Mutating a nanobody against plant Sm D2

The target was small nuclear ribonucleoprotein Sm D2 from flowering plants (Mesangiospermae).

Target sequence, possibly one domain of the protein: MADENEAGKKEEEEFSTGPLSVLMMSVKNNTQVLINCRNNKKLLGRVRAFDRHCNMVLENVREMWTEVPKTGKGKKKALPVNKDRFISKMFLRGDSVIIVLRNPK

Starting nanobody, numbered sequentially along the chain: QVQLQESGGGLVQAGGSLRLSCAASGTSIRDYSVGWYRQAPGKERELVAGISLSGSLYYADSVKSRFTISRDNAKNTVYLQMNSLKPEDTAVYYCAALRWGSDPAEYWGQGTQVTVSS

Here is the predicted structure of the unmutated complex.
């Protein structure tokens, strides 16, 4: 009757040593990660919780992206504009995640 | 090299006011998105207030209407005016400046202690 505890221990060990350990370290150490998302936005924040599908609850988030203004006047192109916003807490679907970086800069 | 220096913390009685400063050197603060964070003993660091690159403002619900963030580009400094302080505001306050570029990075100050006594 230890088989259910065995499955739970295997998942916890995988989160501690496997590829999801990057997220687990953010949870345990209250440290930030930089996340590149499929919509060309970047998120800098702390992982509060995650699951095996990389669905995440993030806190104290800086969302960053670049826009090219919709209409450039005349014959020259508009220059890209860097944008950001603060998000206190958010849910992020795992299928939006491309790259996760630990300890950026 | 970019450096941030917080100042203005100290001991204040409940209901009082403090103005924290985050002075930048080695860069122009105009080009950064700056957030103020706080961490009380035994608690997680939380975002308190922020000013984005475009100048949009953010405030946590717990400090809204009491705290005001502002940027003075001439002094290369971001301020946090804290009014109507409560004992629950007791924490180390940190500023963090986000540089937007090819690899975005966030620079942190050393922190300044704010203690609100009842």
């Amino acid at each position: 009757m230890a088989d259910e505890n065995e499955a739970g221990k295997k998942e916890e060990e995988e989160f501690s040593t496997g590829p999801l350990s990057v997220l687990m370290m953010s949870v345990k150490n209250n440290t930030q990660v930089l996340i590149n998302c499929r919509n060309n936005k970047k998120l800098l924040g702390r992982v509060r919780a995650f699951d095996r599908h990389c669905n995440m609850v993030l806190e104290n988030v800086r969302e960053m992206w670049t826009e090219v203004p919709k209409t450039g006047k005349g014959k020259k192109k508009a220059l890209p504009v860097n944008k950001d916003r603060f998000i206190s807490k958010m849910f992020l679907r795992g299928d939006s995640v491309i790259i996760v970086l630990r300890n950026p800069k | 090299q970019v450096q941030l220096q917080e100042s203005g913390g100290g001991l204040v009685q409940a209901g009082g006011s403090l103005r924290l400063s985050c002075a930048a050197s080695g860069t122009s603060i105009r080009d950064y998105s700056v957030g103020w964070y706080r961490q009380a003993p035994g608690k997680e660091r939380e975002l308190v207030a922020g000013i984005s690159l475009s100048g949009s403002l953010y405030y946590a619900d717990s400090v809204k209407s009491r705290f005001t963030i502002s940027r003075d580009n001439a002094k290369n400094t971001v301020y946090l005016q804290m009014n109507s302080l409560k004992p629950e505001d007791t924490a180390v306050y940190y500023c963090a400046a986000l540089r937007w570029g090819s690899d975005p990075a966030e620079y942190w100050g050393q922190g300044t202690q704010v203690t609100v006594s009842s």

Every structure and every effect on binding described here was computed, not measured in an experiment.

The first round mutated S to K at position 33 and A to I at position 96, and the prediction was strongly affinity-reducing. In the parent, the binder's S33 in CDR1 hydrogen-bonded to target R62 and D84, while A96 in CDR3 only grazed R62. Lysine could have crowded this site and brought positive charge close to the arginine, but the variant had no reliable pose in which to check. The starting design remained the parent.

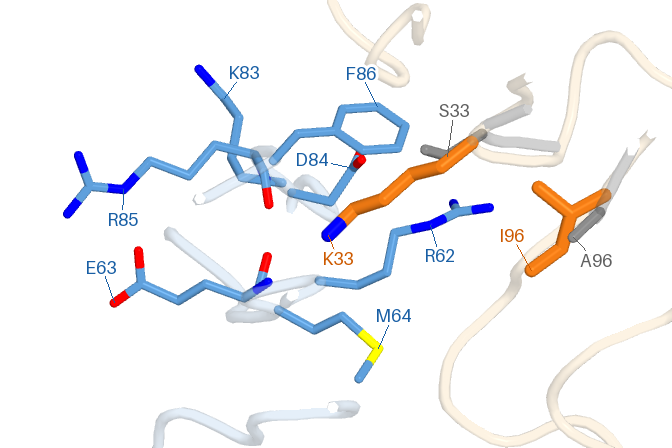
S to K at position 33 and A to I at position 96, overlaid on the parent's pose near target R62 and D84, with old side chains gray, new ones orange and target residues blue. Only one of the repeated predictions is pictured each time, with dashes for its possible hydrogen bonds; the text goes by what most predictions agree on, which may be fewer bonds.

With S to T at position 52 and L to I at position 53, predicted binding deteriorated sharply relative to the parent. The binder's L53 in CDR2 had rested against target N82 and D84 and made a backbone hydrogen bond to D84, with S52 lying lightly against D84 and F86. Both replacements branch right beside the backbone, which may have disturbed the loop, although the variant could not be placed with confidence.

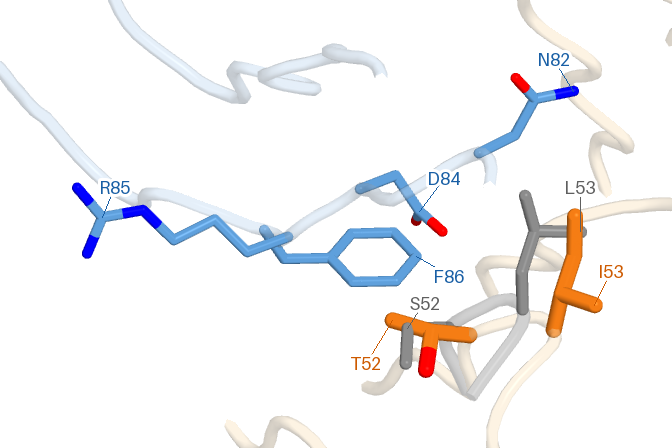
S to T at position 52 and L to I at position 53, overlaid on the parent's pose near target N82, D84 and F86.

The next round combined G to Y at position 35, G to W at position 50 and W to V at position 100. The computed outcome for binding was essentially no change. Where the glycines had made little contact, Y35 hydrogen-bonded to target R62 and W50 lay against D84, R85 and F86. However, V100 lacked the tryptophan's contact with target W65, and hydrogen bonds from binder S33 to R62 and from binder S102 to K42 disappeared. Gains and losses may have cancelled, and the parent was kept.

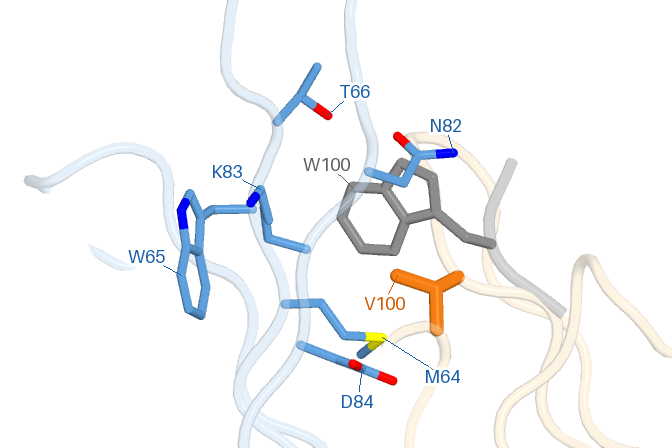
W to V at position 100, with target M64, W65, N82 and D84.

Mutating V to P at position 34, A to F at position 97 and L to V at position 98 made predicted binding much weaker, with no dependable pose. Of the three binder residues, only L98 had made substantial contact, lying against target R62 and M64. Valine has less reach, while proline removes a backbone hydrogen-bond donor and could have strained the nanobody's fold.

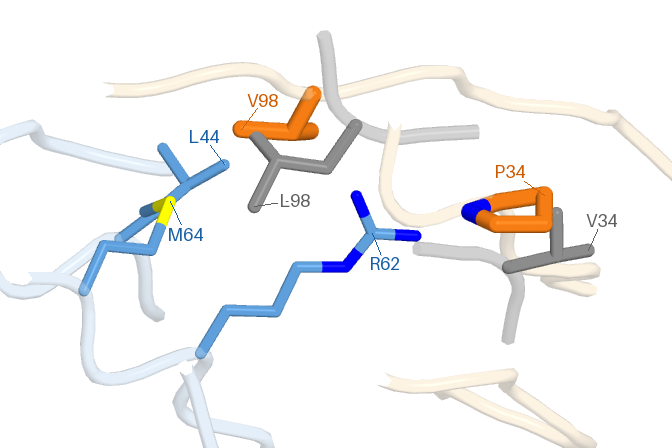
L to V at position 98 and V to P at position 34, with target L44, R62 and M64.

For L to R at position 98, S to G at position 102 and P to G at position 104, the modelled effect was heavily affinity-reducing. The binder's P104 had nestled against target L34, K42 and M64, and the backbone of S102 had hydrogen-bonded to K42. No convincing complex emerged. Two new glycines may have loosened CDR3, and an arginine beside target R62 risked repulsion.

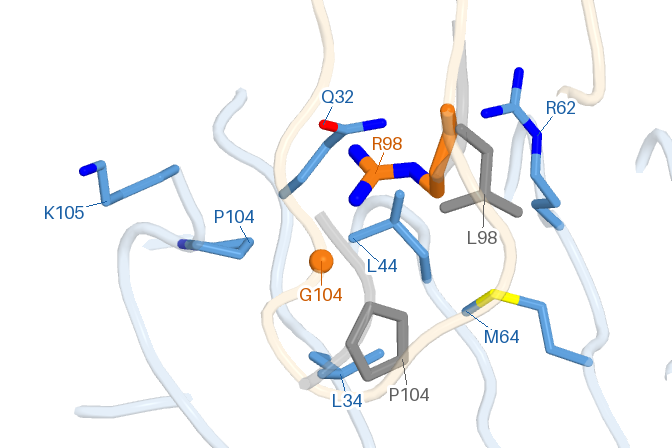
L to R at position 98 and P to G at position 104, with target L34, R62 and M64.

After Y to R at position 58 and A to Y at position 105, predicted binding improved. The binder's R58 kept the tyrosine's contact with target F86 and added a hydrogen bond to that residue's backbone. In CDR3, Y105 reached target N103 as well as K105, the alanine's partner. These additions plausibly outweighed the contact lost between binder P104 and target K42, though neither mutation was tested alone. Both were carried forward in a new parent.

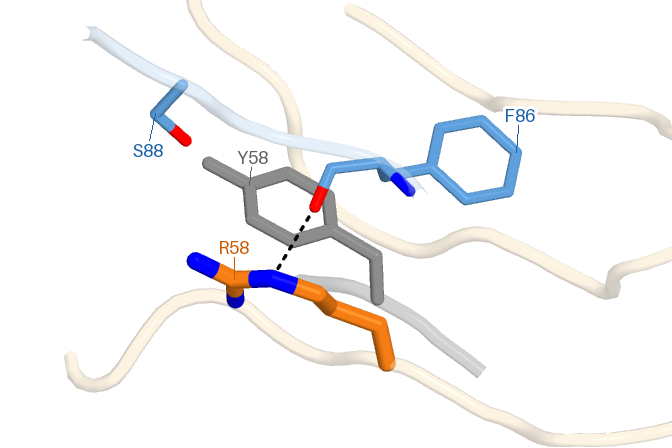
Y to R at position 58, with target F86 and S88.

The binder then received R to S at position 30 and E to L at position 106, and the computed result was a decline in binding. Position 30 had no steady contact before or after. The binder's E106 had formed a salt bridge with target R62 and a hydrogen bond to Q32, whereas L106 lay against L44 and R62 and bonded to Q32 through its backbone. Binder Y37 and A96 gained hydrogen bonds to R62, so the contacts did not clearly explain the decline. The parent stayed.

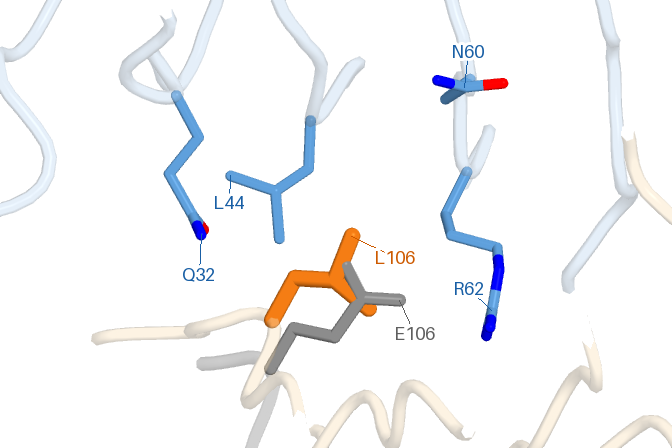
E to L at position 106, with target Q32, L44 and R62.

Together, S to A at position 33, S to G at position 102 and Y to L at position 105 made modelled binding far weaker. Alanine lacks the hydroxyl that binder S33 offered to target R62 and D84, and leucine replaced the ring that had met target N103 and K105. S102 had been only marginally in contact with K42. Without a trustworthy pose, the cause remained open.

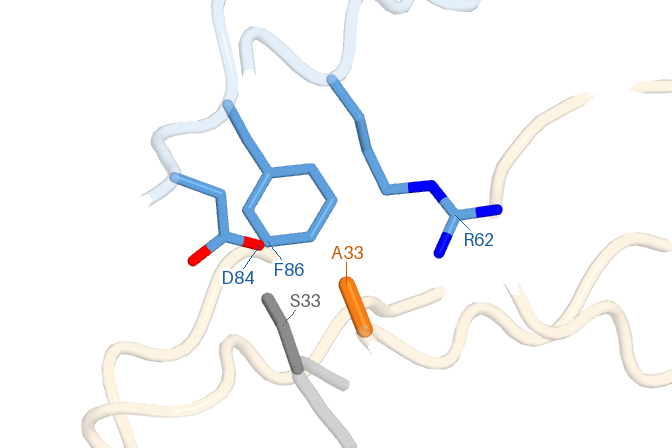
S to A at position 33, with target R62, D84 and F86.

The combination of S to D at position 102, P to V at position 104 and E to L at position 106 was predicted to be about affinity-neutral. The binder's V104 added target K42 to the proline's contacts with L34 and M64. L106 exchanged the glutamate's polar bonds for hydrophobic contact with target L44, and binder E44 gained a salt bridge to R46. D102, despite its negative charge, still only brushed target K42, and binder W100 lost touch with W65. The parent was retained.

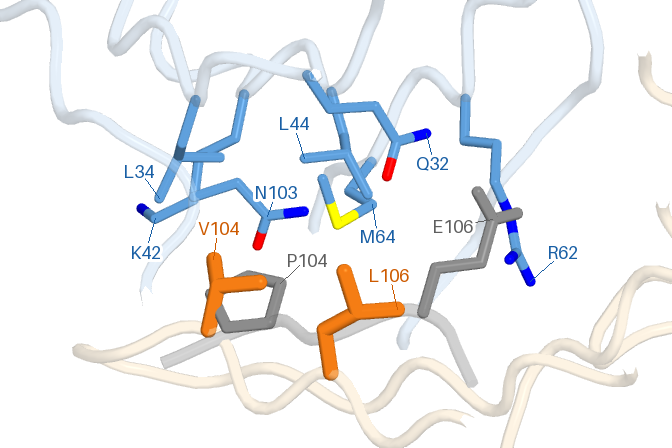
P to V at position 104 and E to L at position 106, with target L34, K42, L44 and M64.

With W to F at position 100 and S to G at position 102, computed binding deteriorated greatly and the pose became uncertain. The binder's W100 had spanned target M64, W65 and N82 and hydrogen-bonded to N82. Phenylalanine is smaller and has no ring NH, but valine had been tolerated here alongside other mutations. Suspicion therefore also fell on G102, shared with two earlier variants predicted to bind poorly.

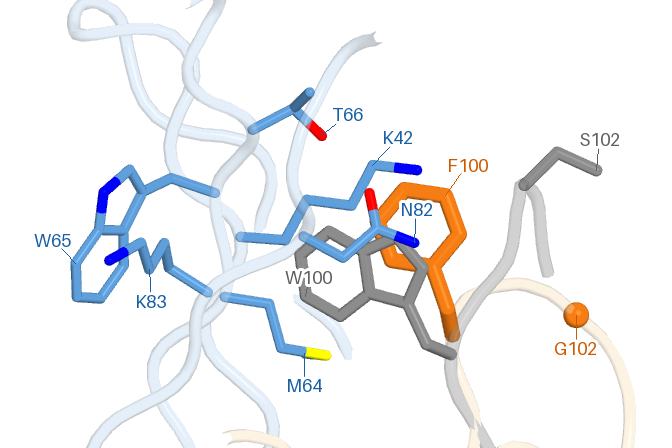
W to F at position 100 and S to G at position 102, overlaid on the parent's pose near target K42, M64, W65 and N82.

Another round introduced L to K at position 53, L to F at position 98 and Y to K at position 105. The predicted outcome was a steep decline in binding, with no credible pose. Lysines replaced the binder side chains that had leaned on target N82 and on N103 and K105, the second bringing like charges together. A rigid phenylalanine may also have fitted poorly where leucine met target R62 and M64.

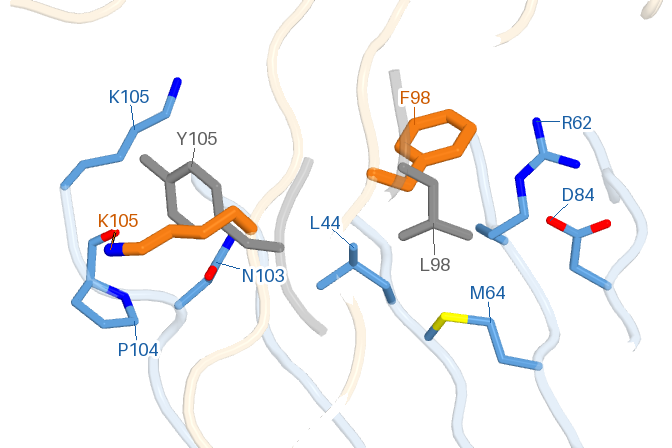
L to F at position 98 and Y to K at position 105, with target R62, M64, N103 and K105.

Mutating S to A at position 33, G to D at position 35 and G to W at position 50 made predicted binding much weaker. The binder's D35 formed a salt bridge with target R62, and W50 covered R62, D84, R85 and F86. Yet A33 lost the serine's hydrogen bonds, the nanobody shifted on the target, and binder Y37 left N60. Since W50 had appeared in a neutral variant, positions 33 and 35 were the likelier culprits. A new salt bridge did not guarantee a better design.

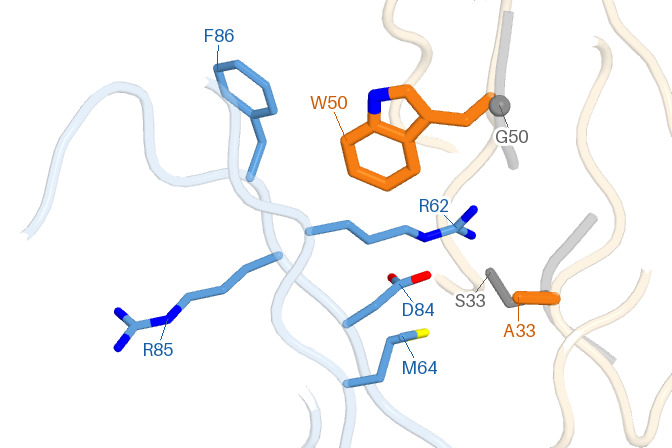
S to A at position 33 and G to W at position 50, with the parent overlaid on the variant's pose near target R62, D84 and F86.

For G to I at position 50, P to W at position 104 and E to S at position 106, the prediction was markedly affinity-reducing, and the binder's placement was unresolved. G50 had scarcely met target F86. Tryptophan may have been too bulky for the proline's place against target L34 and M64, while serine offered neither glutamate's salt bridge to R62 nor leucine's hydrophobic surface.

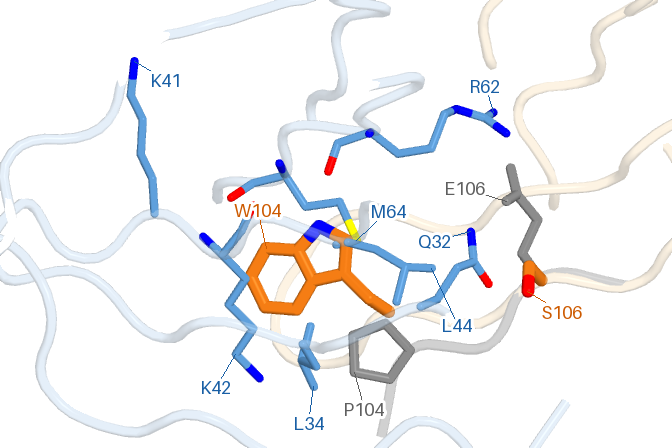
P to W at position 104 and E to S at position 106, overlaid on the parent's pose near target Q32, L34, R62 and M64.

Following G to I at position 35 and E to T at position 106, modelled binding fell far below the parent's. Threonine could not reproduce the glutamate's salt bridge to target R62, and isoleucine added branched bulk near F86. Size alone seemed an insufficient explanation at position 35, where tyrosine had been accommodated, but no reliable structure settled the matter.

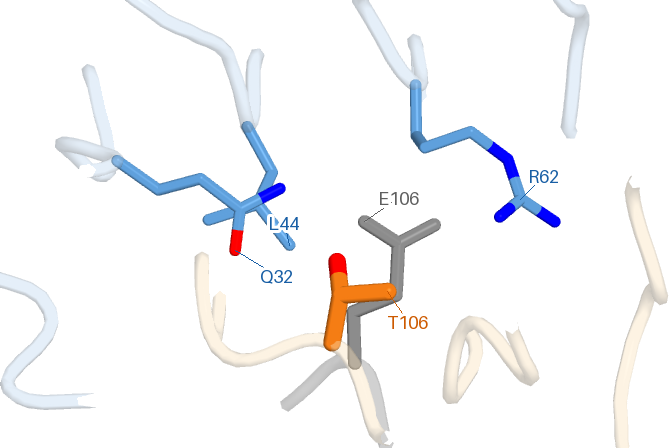
E to T at position 106, overlaid on the parent's pose near target Q32, L44 and R62.

The binder was next given S to T at position 33 and P to F at position 104. The computed outcome was a large decline in binding, again without a well-defined pose. Threonine kept a hydroxyl but added a methyl group near target R62 and D84. Phenylalanine, like tryptophan before it, may have overfilled the space beside target L34 and M64.

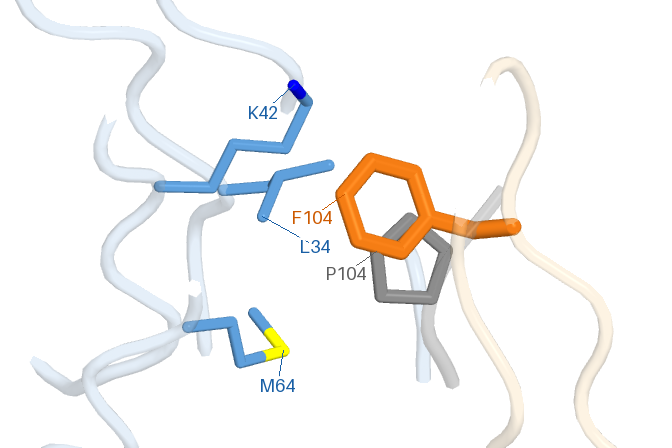
P to F at position 104, with target L34, K42 and M64.

Combining R to Y at position 58, P to V at position 104 and E to L at position 106 made predicted binding stronger. The restored Y58 gave up the arginine's hydrogen bond but lay against both F86 and S88 of the target. V104 contacted target L34, K42 and M64, and L106 contacted L44. Although the salt bridge to R62 was gone, binder Y37 now hydrogen-bonded to that arginine, and binder E44 paired with R46. The earlier neutral variant with V104 and L106 differed only in having R58 and D102, so Y58, S102 or both apparently suited this pair better. This design became the parent.

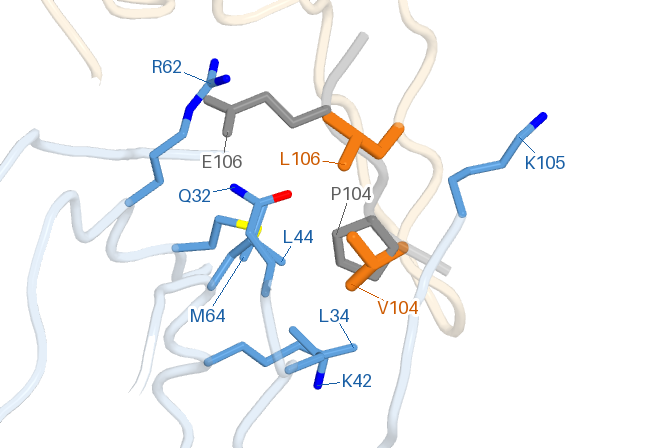
P to V at position 104 and E to L at position 106, with target L34, K42, L44 and M64.

The set of S to I at position 33, G to N at position 101 and L to I at position 106 was computed to be strongly affinity-reducing. The binder's I33 pressed against target R62, M64 and D84 but lost the serine's hydrogen bonds. I106 left target L44 for target P104 and K105, while N101, like the glycine, hardly met K42. Binder Y37 lost its bond to R62, and binder E44 lost its salt bridges to R46 and R48, suggesting disruption well beyond the mutated sites.

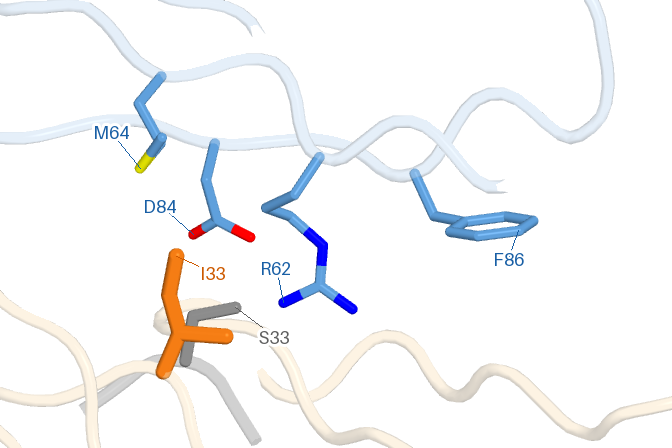
S to I at position 33, with target R62, M64 and D84.

The best design was therefore the parent from round 16, with a confidently modelled interface and far better predicted binding than the start. It carried P to V at position 104, A to Y at position 105 and E to L at position 106.

Its sequence was: QVQLQESGGGLVQAGGSLRLSCAASGTSIRDYSVGWYRQAPGKERELVAGISLSGSLYYADSVKSRFTISRDNAKNTVYLQMNSLKPEDTAVYYCAALRWGSDVYLYWGQGTQVTVSS

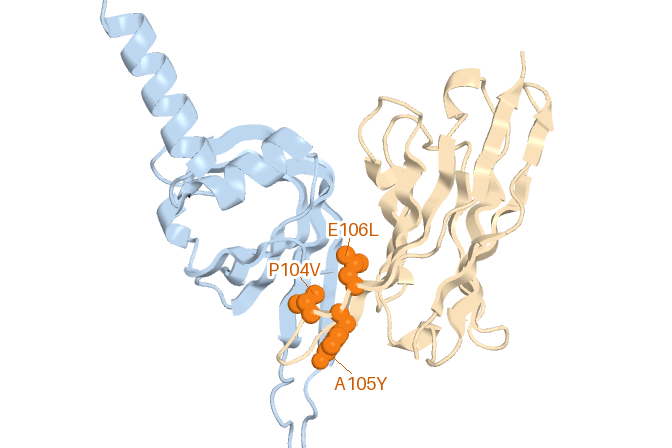
The whole final complex, with the target pale blue, the binder pale orange and side chains that differ from the start as orange spheres.

The predictions favored a binder that surrounded target R62 with hydrogen bonds, from S33, Y37 and the backbone of A96. Small, polar S33 also bonded to target D84, and every variant replacing it fared far worse, though always alongside other mutations. The target's L34, L44 and M64 suited medium-sized hydrophobic side chains, supplied by binder L98, V104 and L106, with W100 extending across M64 to N82. Binder L53 met target N82 and D84, L47 and Y58 covered F86, and acidic E44 complemented R46 and R48. Y105 was retained but had no clear contact in the final model, leaving its contribution uncertain.

With the caution that no mutation was tested alone, the predictions argued against replacing binder S33, L53 or L98, and against glycine at position 102, large aromatics at position 104, and serine, threonine or isoleucine at position 106.